Scientist: The target is a winged helix DNA-binding domain-containing protein: MYNELDPVLSTPVRLAVVSALIKMKQADFSYLMEITKTTQGNLSHQLKKLNEAEYIEVIKTFKGNYPHTICKLTAKGRKAFEKYVEDIKKYLHL

The starting binder is a nanobody, numbered sequentially along its chain: DVQLQESGGGLVQAGGSLRLSCAASGSIDSFYAVGWWRQAPGKEREFVARILNNEIIKLADSVKGRFTISIDSAENTLALQMNRLKPEDTAVYYCFAYRILLYWGQGTQVTVSS

The two are predicted to dock like this:
Amino acid sequence: MYNELDPVLSTPVRLAVVSALIKMKQADFSYLMEITKTTQGNLSHQLKKLNEAEYIEVIKTFKGNYPHTICKLTAKGRKAFEKYVEDIKKYLHL
Amino acid sequence: DVQLQESGGGLVQAGGSLRLSCAASGSIDSFYAVGWWRQAPGKEREFVARILNNEIIKLADSVKGRFTISIDSAENTLALQMNRLKPEDTAVYYCFAYRILLYWGQGTQVTVSS
């Protein structure tokens, strides 16, 4: 059966962000820019979408006095990613 | 996306005052932090002041007692009141606003003559 894929995770940038955070304790904005290879504005937009879905926590902090945005995966985001992987396996015949 | 525009810079005698203003295309009080950095010629950009969650103010030690930072929600502006200015305060002053992304203005020149 082909289950509907989670629309929140069905964009390349959002999927890449969540996939990276599966392996990492946390990632900052600069690192996520490097791995997604998207614009700052688009990444900011996609992080907002993931945060609104409660898949990530966006931590606003400072390194010294300079702003430093950190993202972490939530339990809900981890569960959603695991389900996404199981659902897409049917599409890929795995 | 968010546009920031500084104004109020200029030339002033030492001991004088200037008031900088920063206008935002979005609501200035919707950001996690807003504030000011400055850069003197040949130096690294340095922190001046910020307001966190529209309430918590931090000032650099070099400007405490002389500078005041505030938000005017009605005018939708961030202000920096600079009193007892010194030649060492000469710099380009940059407004910043921070949500997920960090936004910068284009800067306004402040020149303090002796």

Colleague: All structures and binding effects here are computed predictions, not measurements.

Scientist: Take Y98A, in CDR3. The tyrosine lies against target K60, F62 and P67 and hydrogen-bonds to T69 and the backbone of H68 and T69. What is the predicted effect on binding?

Colleague: Decline, and a large one. No reliable binding pose emerges with alanine, probably because so much contact surface goes with the ring. The starting design remains the parent.

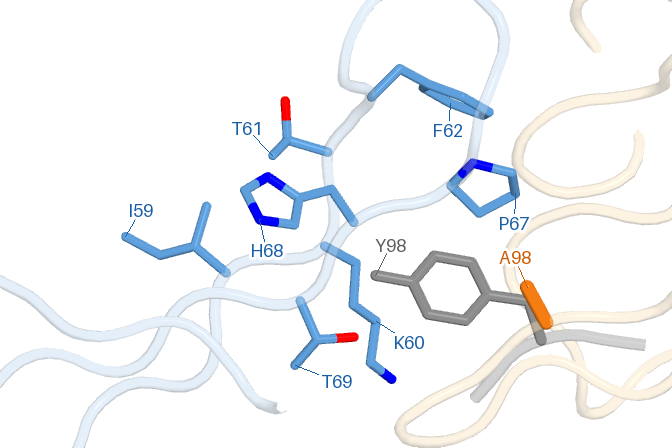
Y98A is shown near target K60, F62, P67 and T69, with the old side chain gray, the new one orange and target residues blue. These views use one predicted model apiece and draw its polar contacts as dashes; the text counts only contacts that most of the models share.

Scientist: In CDR3, I100 nestles among target F29, S44, L47, K48 and V58, and its backbone hydrogen-bonds to T69. How does I100L stack up against the parent?

Colleague: Far behind in predicted binding, with no convincing placement on the target. Leucine is just as large but branches differently, which suggests that this site is selective about shape.

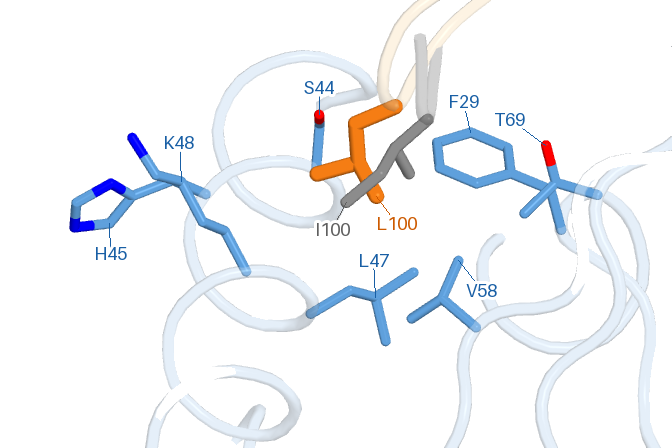
I100L is laid onto the parent's pose beside target F29, S44, L47 and K48.

Scientist: Y98F keeps the ring that meets target K60, F62 and P67 but removes its hydroxyl. Would this variant be expected to bind less well?

Colleague: Yes, far less well, and its pose is uncertain too. The starting design may depend on the hydroxyl for hydrogen bonding around target H68 and T69.

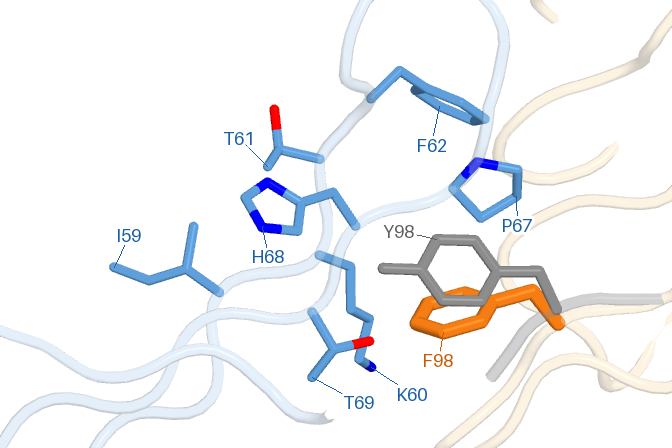
Y98F is laid onto the parent's pose near target F62, H68 and T69.

Scientist: L101, also in CDR3, touches target F29 and Q40. Briefly, what binding change is predicted for L101F?

Colleague: Essentially none, so leucine stays. Phenylalanine keeps those neighbours and reaches target S44, while binder Y32 loses its hydrogen bond to the target's K60 backbone. The gain and loss may cancel.

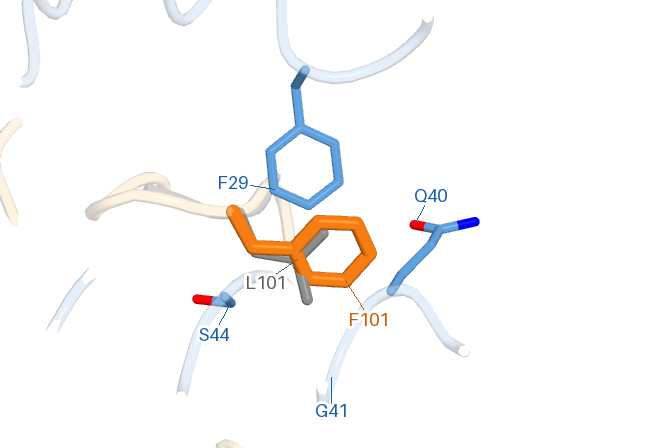
L101F is shown with target F29, Q40 and S44.

Scientist: In CDR2, L52 rests on target F62. Where does L52V stand against the parent?

Colleague: Ahead in predicted binding, so it becomes the parent. Valine still meets F62, and binder L101 now reaches target S44. A shorter side chain may let the nanobody settle differently, though the local contacts offer no clear explanation.

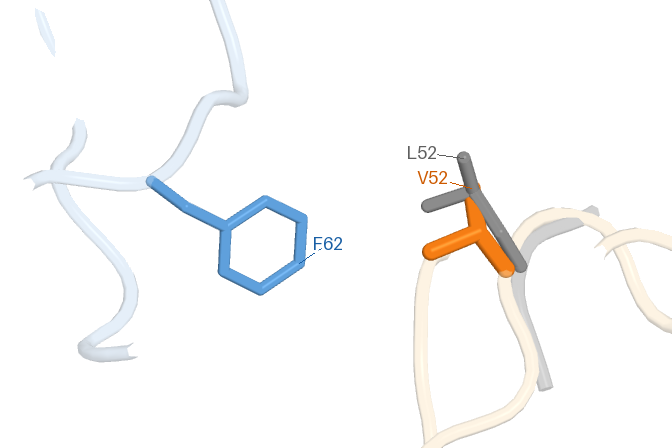
L52V is shown beside target F62.

Scientist: L101 now touches target F29, Q40 and S44. Would L101P weaken predicted binding?

Colleague: Yes, it would. Proline keeps Q40 and S44 but loses F29. Binder I100 gains contact with target V58 and K60, yet loses its backbone hydrogen bond to T69. Proline's constrained backbone probably distorts the loop.

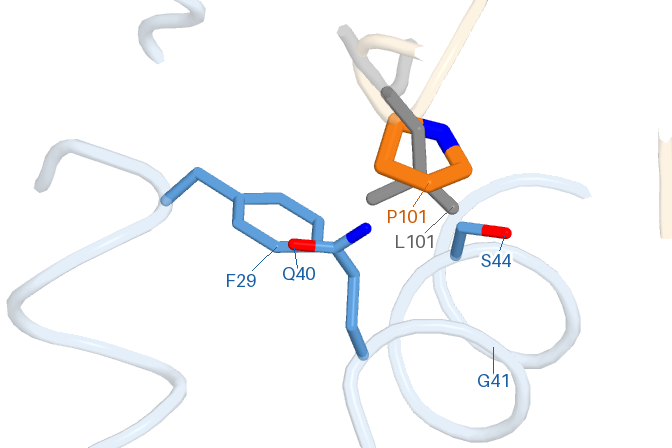
L101P is shown with target F29, Q40 and S44.

Scientist: L101Q replaces that same leucine beside target F29, Q40 and S44. What is the computed effect?

Colleague: Improvement. Glutamine keeps those contacts and adds a hydrogen bond to the backbone of target G41. Its amide plausibly suits this partly polar helical surface better than a purely hydrocarbon tip. The edit joins L52V in the parent.

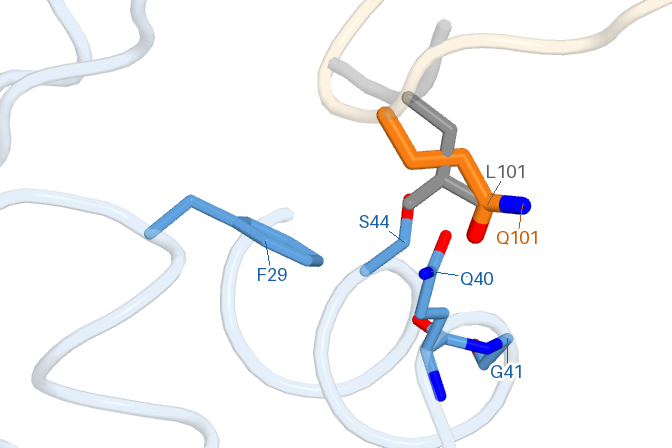
L101Q is shown with target F29, Q40, G41 and S44.

Scientist: R50, in CDR2, leans on target F62 and hydrogen-bonds to N65. How does R50N compare with the parent?

Colleague: Far behind in the predictions. The nanobody adopts a different pose, with N50 hydrogen-bonding to the backbone of target L92. Asparagine is probably too short to serve both of arginine's partners and hold the original orientation.

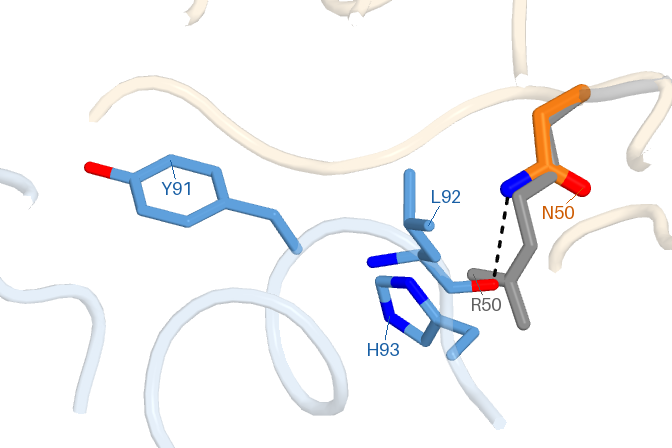
R50N is shown near target Y91, L92 and H93, with the old binder laid onto the new pose.

Scientist: L102, in CDR3, sits against target Y66 and P67. What is the short verdict on L102F?

Colleague: A large decline in predicted binding. Phenylalanine keeps P67 but loses Y66, and binder Q101 loses its hydrogen bond to target G41. The ring may be too bulky to fit without shifting the loop.

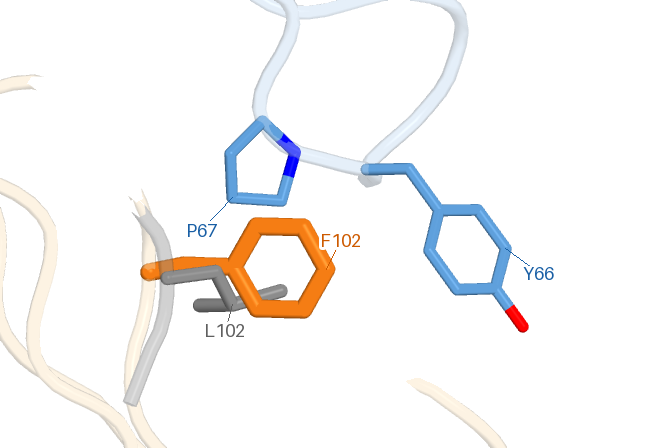
L102F is shown beside target Y66 and P67.

Scientist: In CDR1, Y32 contacts target K60 and F62. How does Y32F stack up?

Colleague: Roughly level in predicted binding, and the parent keeps tyrosine. Phenylalanine touches the same residues, suggesting that the ring matters more here than the hydroxyl.

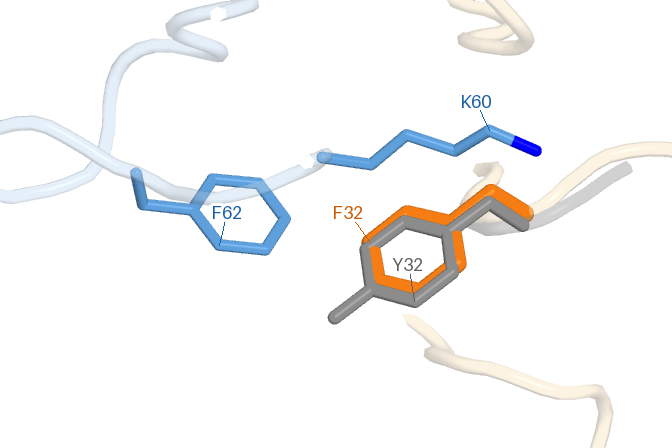
Y32F is shown beside target K60 and F62.

Scientist: R99, in CDR3, only grazes target K60. Would R99D be expected to bind less well than the parent?

Colleague: No, better. Aspartate forms a salt bridge with K60, so an attraction replaces a likely repulsion between positive charges. That apparently outweighs the loss of the hydrogen bond from binder Q101 to target G41. The parent is now L52V/R99D/L101Q.

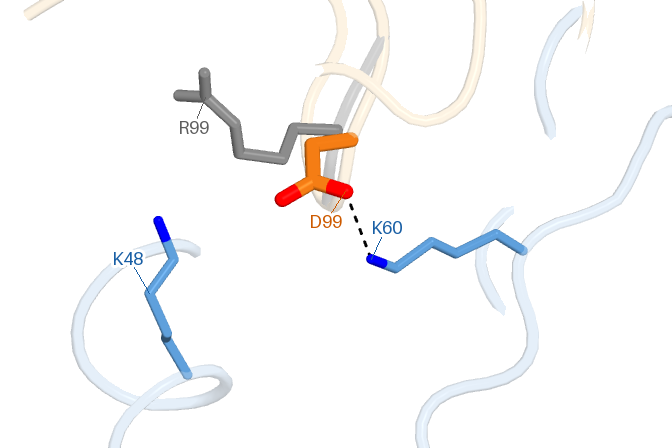
R99D is shown with target K48 and K60.

Scientist: In this parent, Y98 meets target K60, F62 and P67 and hydrogen-bonds to T69 and the backbone of T61 and H68. In brief, what binding change is predicted for Y98F here?

Colleague: About none, and tyrosine stays. Phenylalanine lacks those hydrogen bonds but touches target K60, P67 and H68. Binder A33, F96 and W104 gain packing against target F62, P67 and Y66 respectively, while binder Q101 leaves target F29. This edit is very costly in the starting design, so the retained edits may together make the interface less dependent on the hydroxyl.

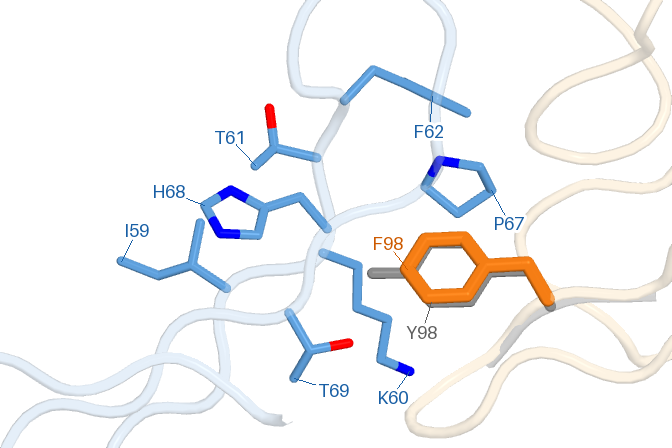
Y98F is shown with target K60, T61, P67, H68 and T69.

Scientist: D99P replaces the aspartate paired with target K60. Where does that variant stand?

Colleague: Behind the parent in predicted binding. A backbone hydrogen bond to K60 replaces the salt bridge. The backbone of binder L102 gains a hydrogen bond to target Q40, but binder I100 loses target S44 and L47, and binder Q101 also loses S44. Both the missing charge and an altered loop shape could contribute.

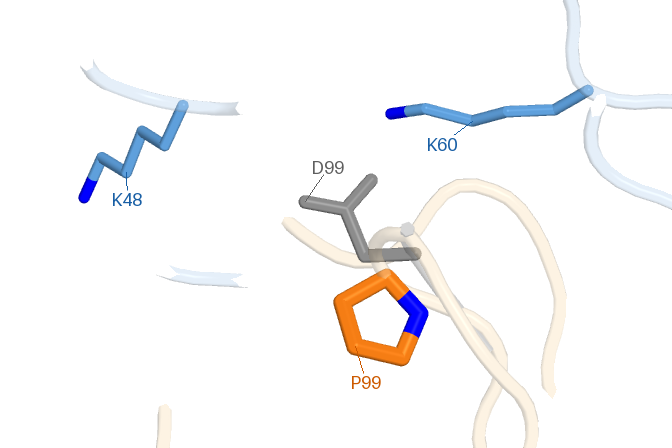
D99P is shown with target K48 and K60.

Scientist: Back at binder L102, against target Y66 and P67, would L102I lower the predicted affinity?

Colleague: No, it stays about the same, and the parent is unchanged. Isoleucine keeps both neighbours. This spot seems to accept either branching pattern in a side chain of leucine's size.

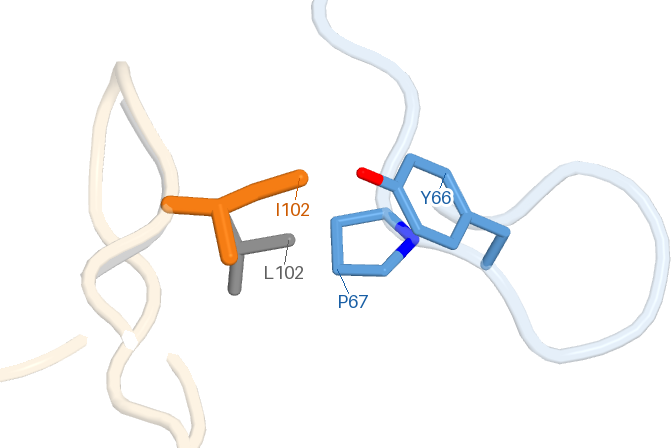
L102I is shown beside target Y66 and P67.

Scientist: K58, in CDR2, hydrogen-bonds to target N65. What is the modelled effect of K58L?

Colleague: Negligible. Leucine merely brushes N65, so the lysine's hydrogen bond appears dispensable, perhaps because water competes for it. The edit is not carried forward.

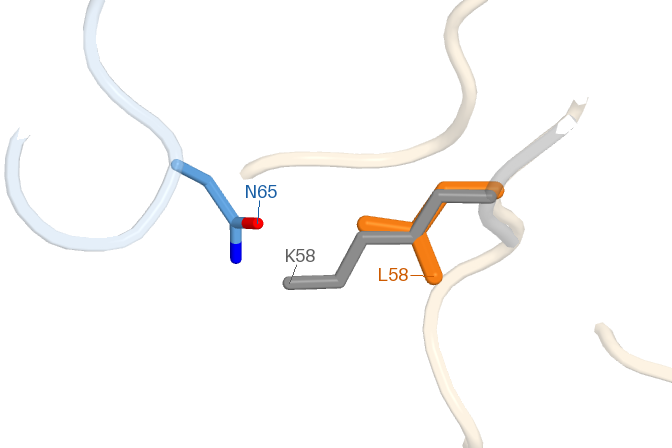
K58L is shown beside target N65.

Scientist: R50I replaces the arginine that engages target F62 and N65. How does it fare against the parent?

Colleague: It falls behind in predicted binding. Isoleucine preserves the F62 contact but cannot hydrogen-bond to N65. Binder Y98 loses its bond to the target's T61 backbone, although binder I100 gains target V58 and binder Q101 regains its bond to target G41. Hydrophobic packing seems to replace only part of what arginine provides.

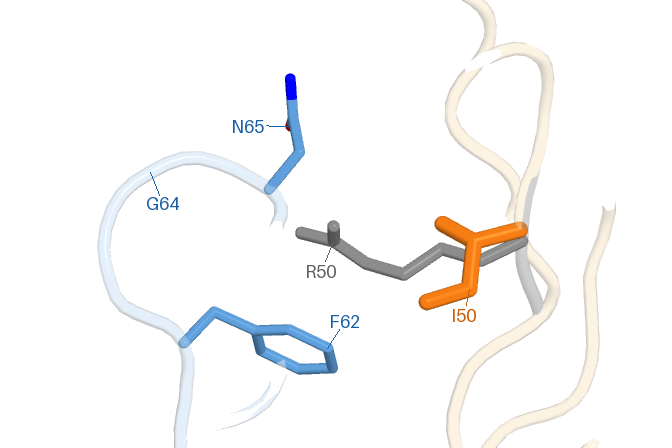
R50I is shown with target F62, G64 and N65.

Scientist: Binder Q101 lies against target F29, Q40 and S44. Would Q101P be expected to bind less well?

Colleague: Yes, less well. Proline keeps those neighbours, and binder L102 even gains a backbone hydrogen bond to target Q40, so the contacts don't explain it. Since proline also does worse than leucine here, backbone strain is a plausible cause.

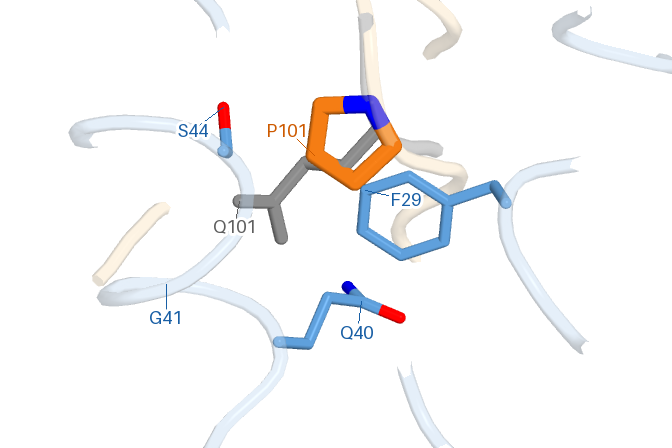
Q101P is shown with target F29, Q40 and S44.

Scientist: Binder I100 sits among target F29, S44, L47 and K48, with its backbone bonded to T69. How would you sum up I100S?

Colleague: A steep decline in predicted binding. Serine retains the backbone bond but none of the packing. Binder Y98 also loses its hold on target T61 and F62, and binder Q101 on target F29. A small polar residue probably leaves the site unfilled and loosens the surrounding loop.

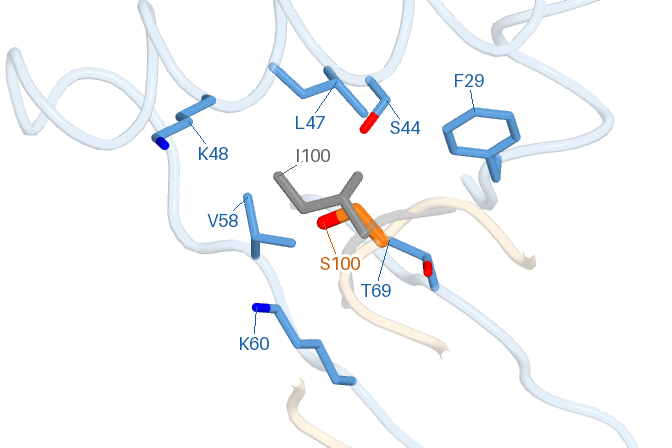
I100S is shown with target F29, S44, L47, K48 and T69.

Scientist: F96, at the base of CDR3, only skims target P67. How does F96I compare with the parent?

Colleague: Roughly level in the predictions, so phenylalanine stays. Isoleucine makes no persistent contact with the target, and there is probably little to lose here.

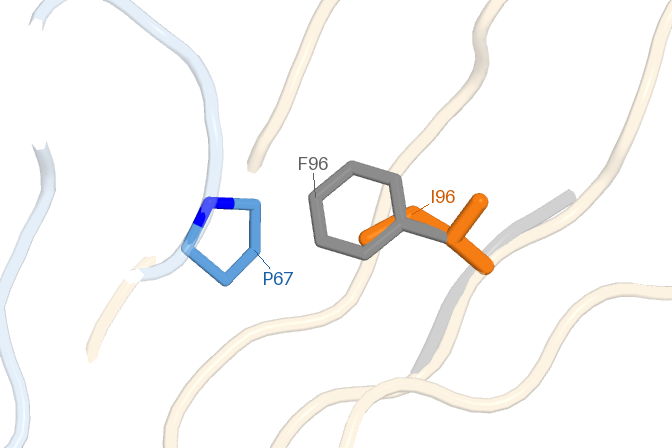
F96I is shown near target P67.

Scientist: Which design comes out best overall?

Colleague: L52V/R99D/L101Q, which is predicted to bind far better than the starting design and has a confidently modelled interface. Its sequence is: DVQLQESGGGLVQAGGSLRLSCAASGSIDSFYAVGWWRQAPGKEREFVARIVNNEIIKLADSVKGRFTISIDSAENTLALQMNRLKPEDTAVYYCFAYDIQLYWGQGTQVTVSS

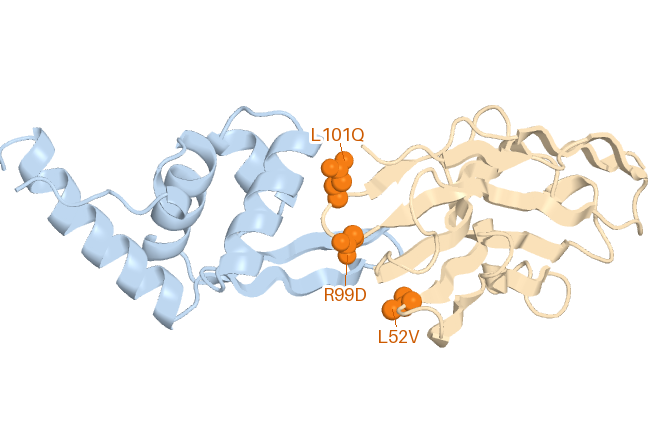
The final complex is shown with the target pale blue, the binder pale orange and the side chains changed by L52V/R99D/L101Q as orange spheres.

Scientist: So what does this target want from a binder?

Colleague: The predictions favor an interface carried mainly by CDR3. They call for isoleucine at binder position 100, against target F29, S44, L47 and K48, and an aromatic ring at 98, beside target K60 and P67. Tyrosine is the safer ring, since phenylalanine is tolerated only in the improved parent. Around these, they favor aspartate at 99 to pair with target K60, glutamine at 101 against the partly polar surface near target Q40, and leucine or isoleucine at 102 against target Y66 and P67.

In CDR2, they favor arginine at 50, spanning target F62 and N65, and a compact valine at 52. Binder positions 58 and 96 and the Y32 hydroxyl look more forgiving. The binder changes to avoid are removing the ring at 98, reshaping or shrinking I100, putting proline at 99 or 101, placing a bulky ring at 102, and giving up arginine's reach at 50.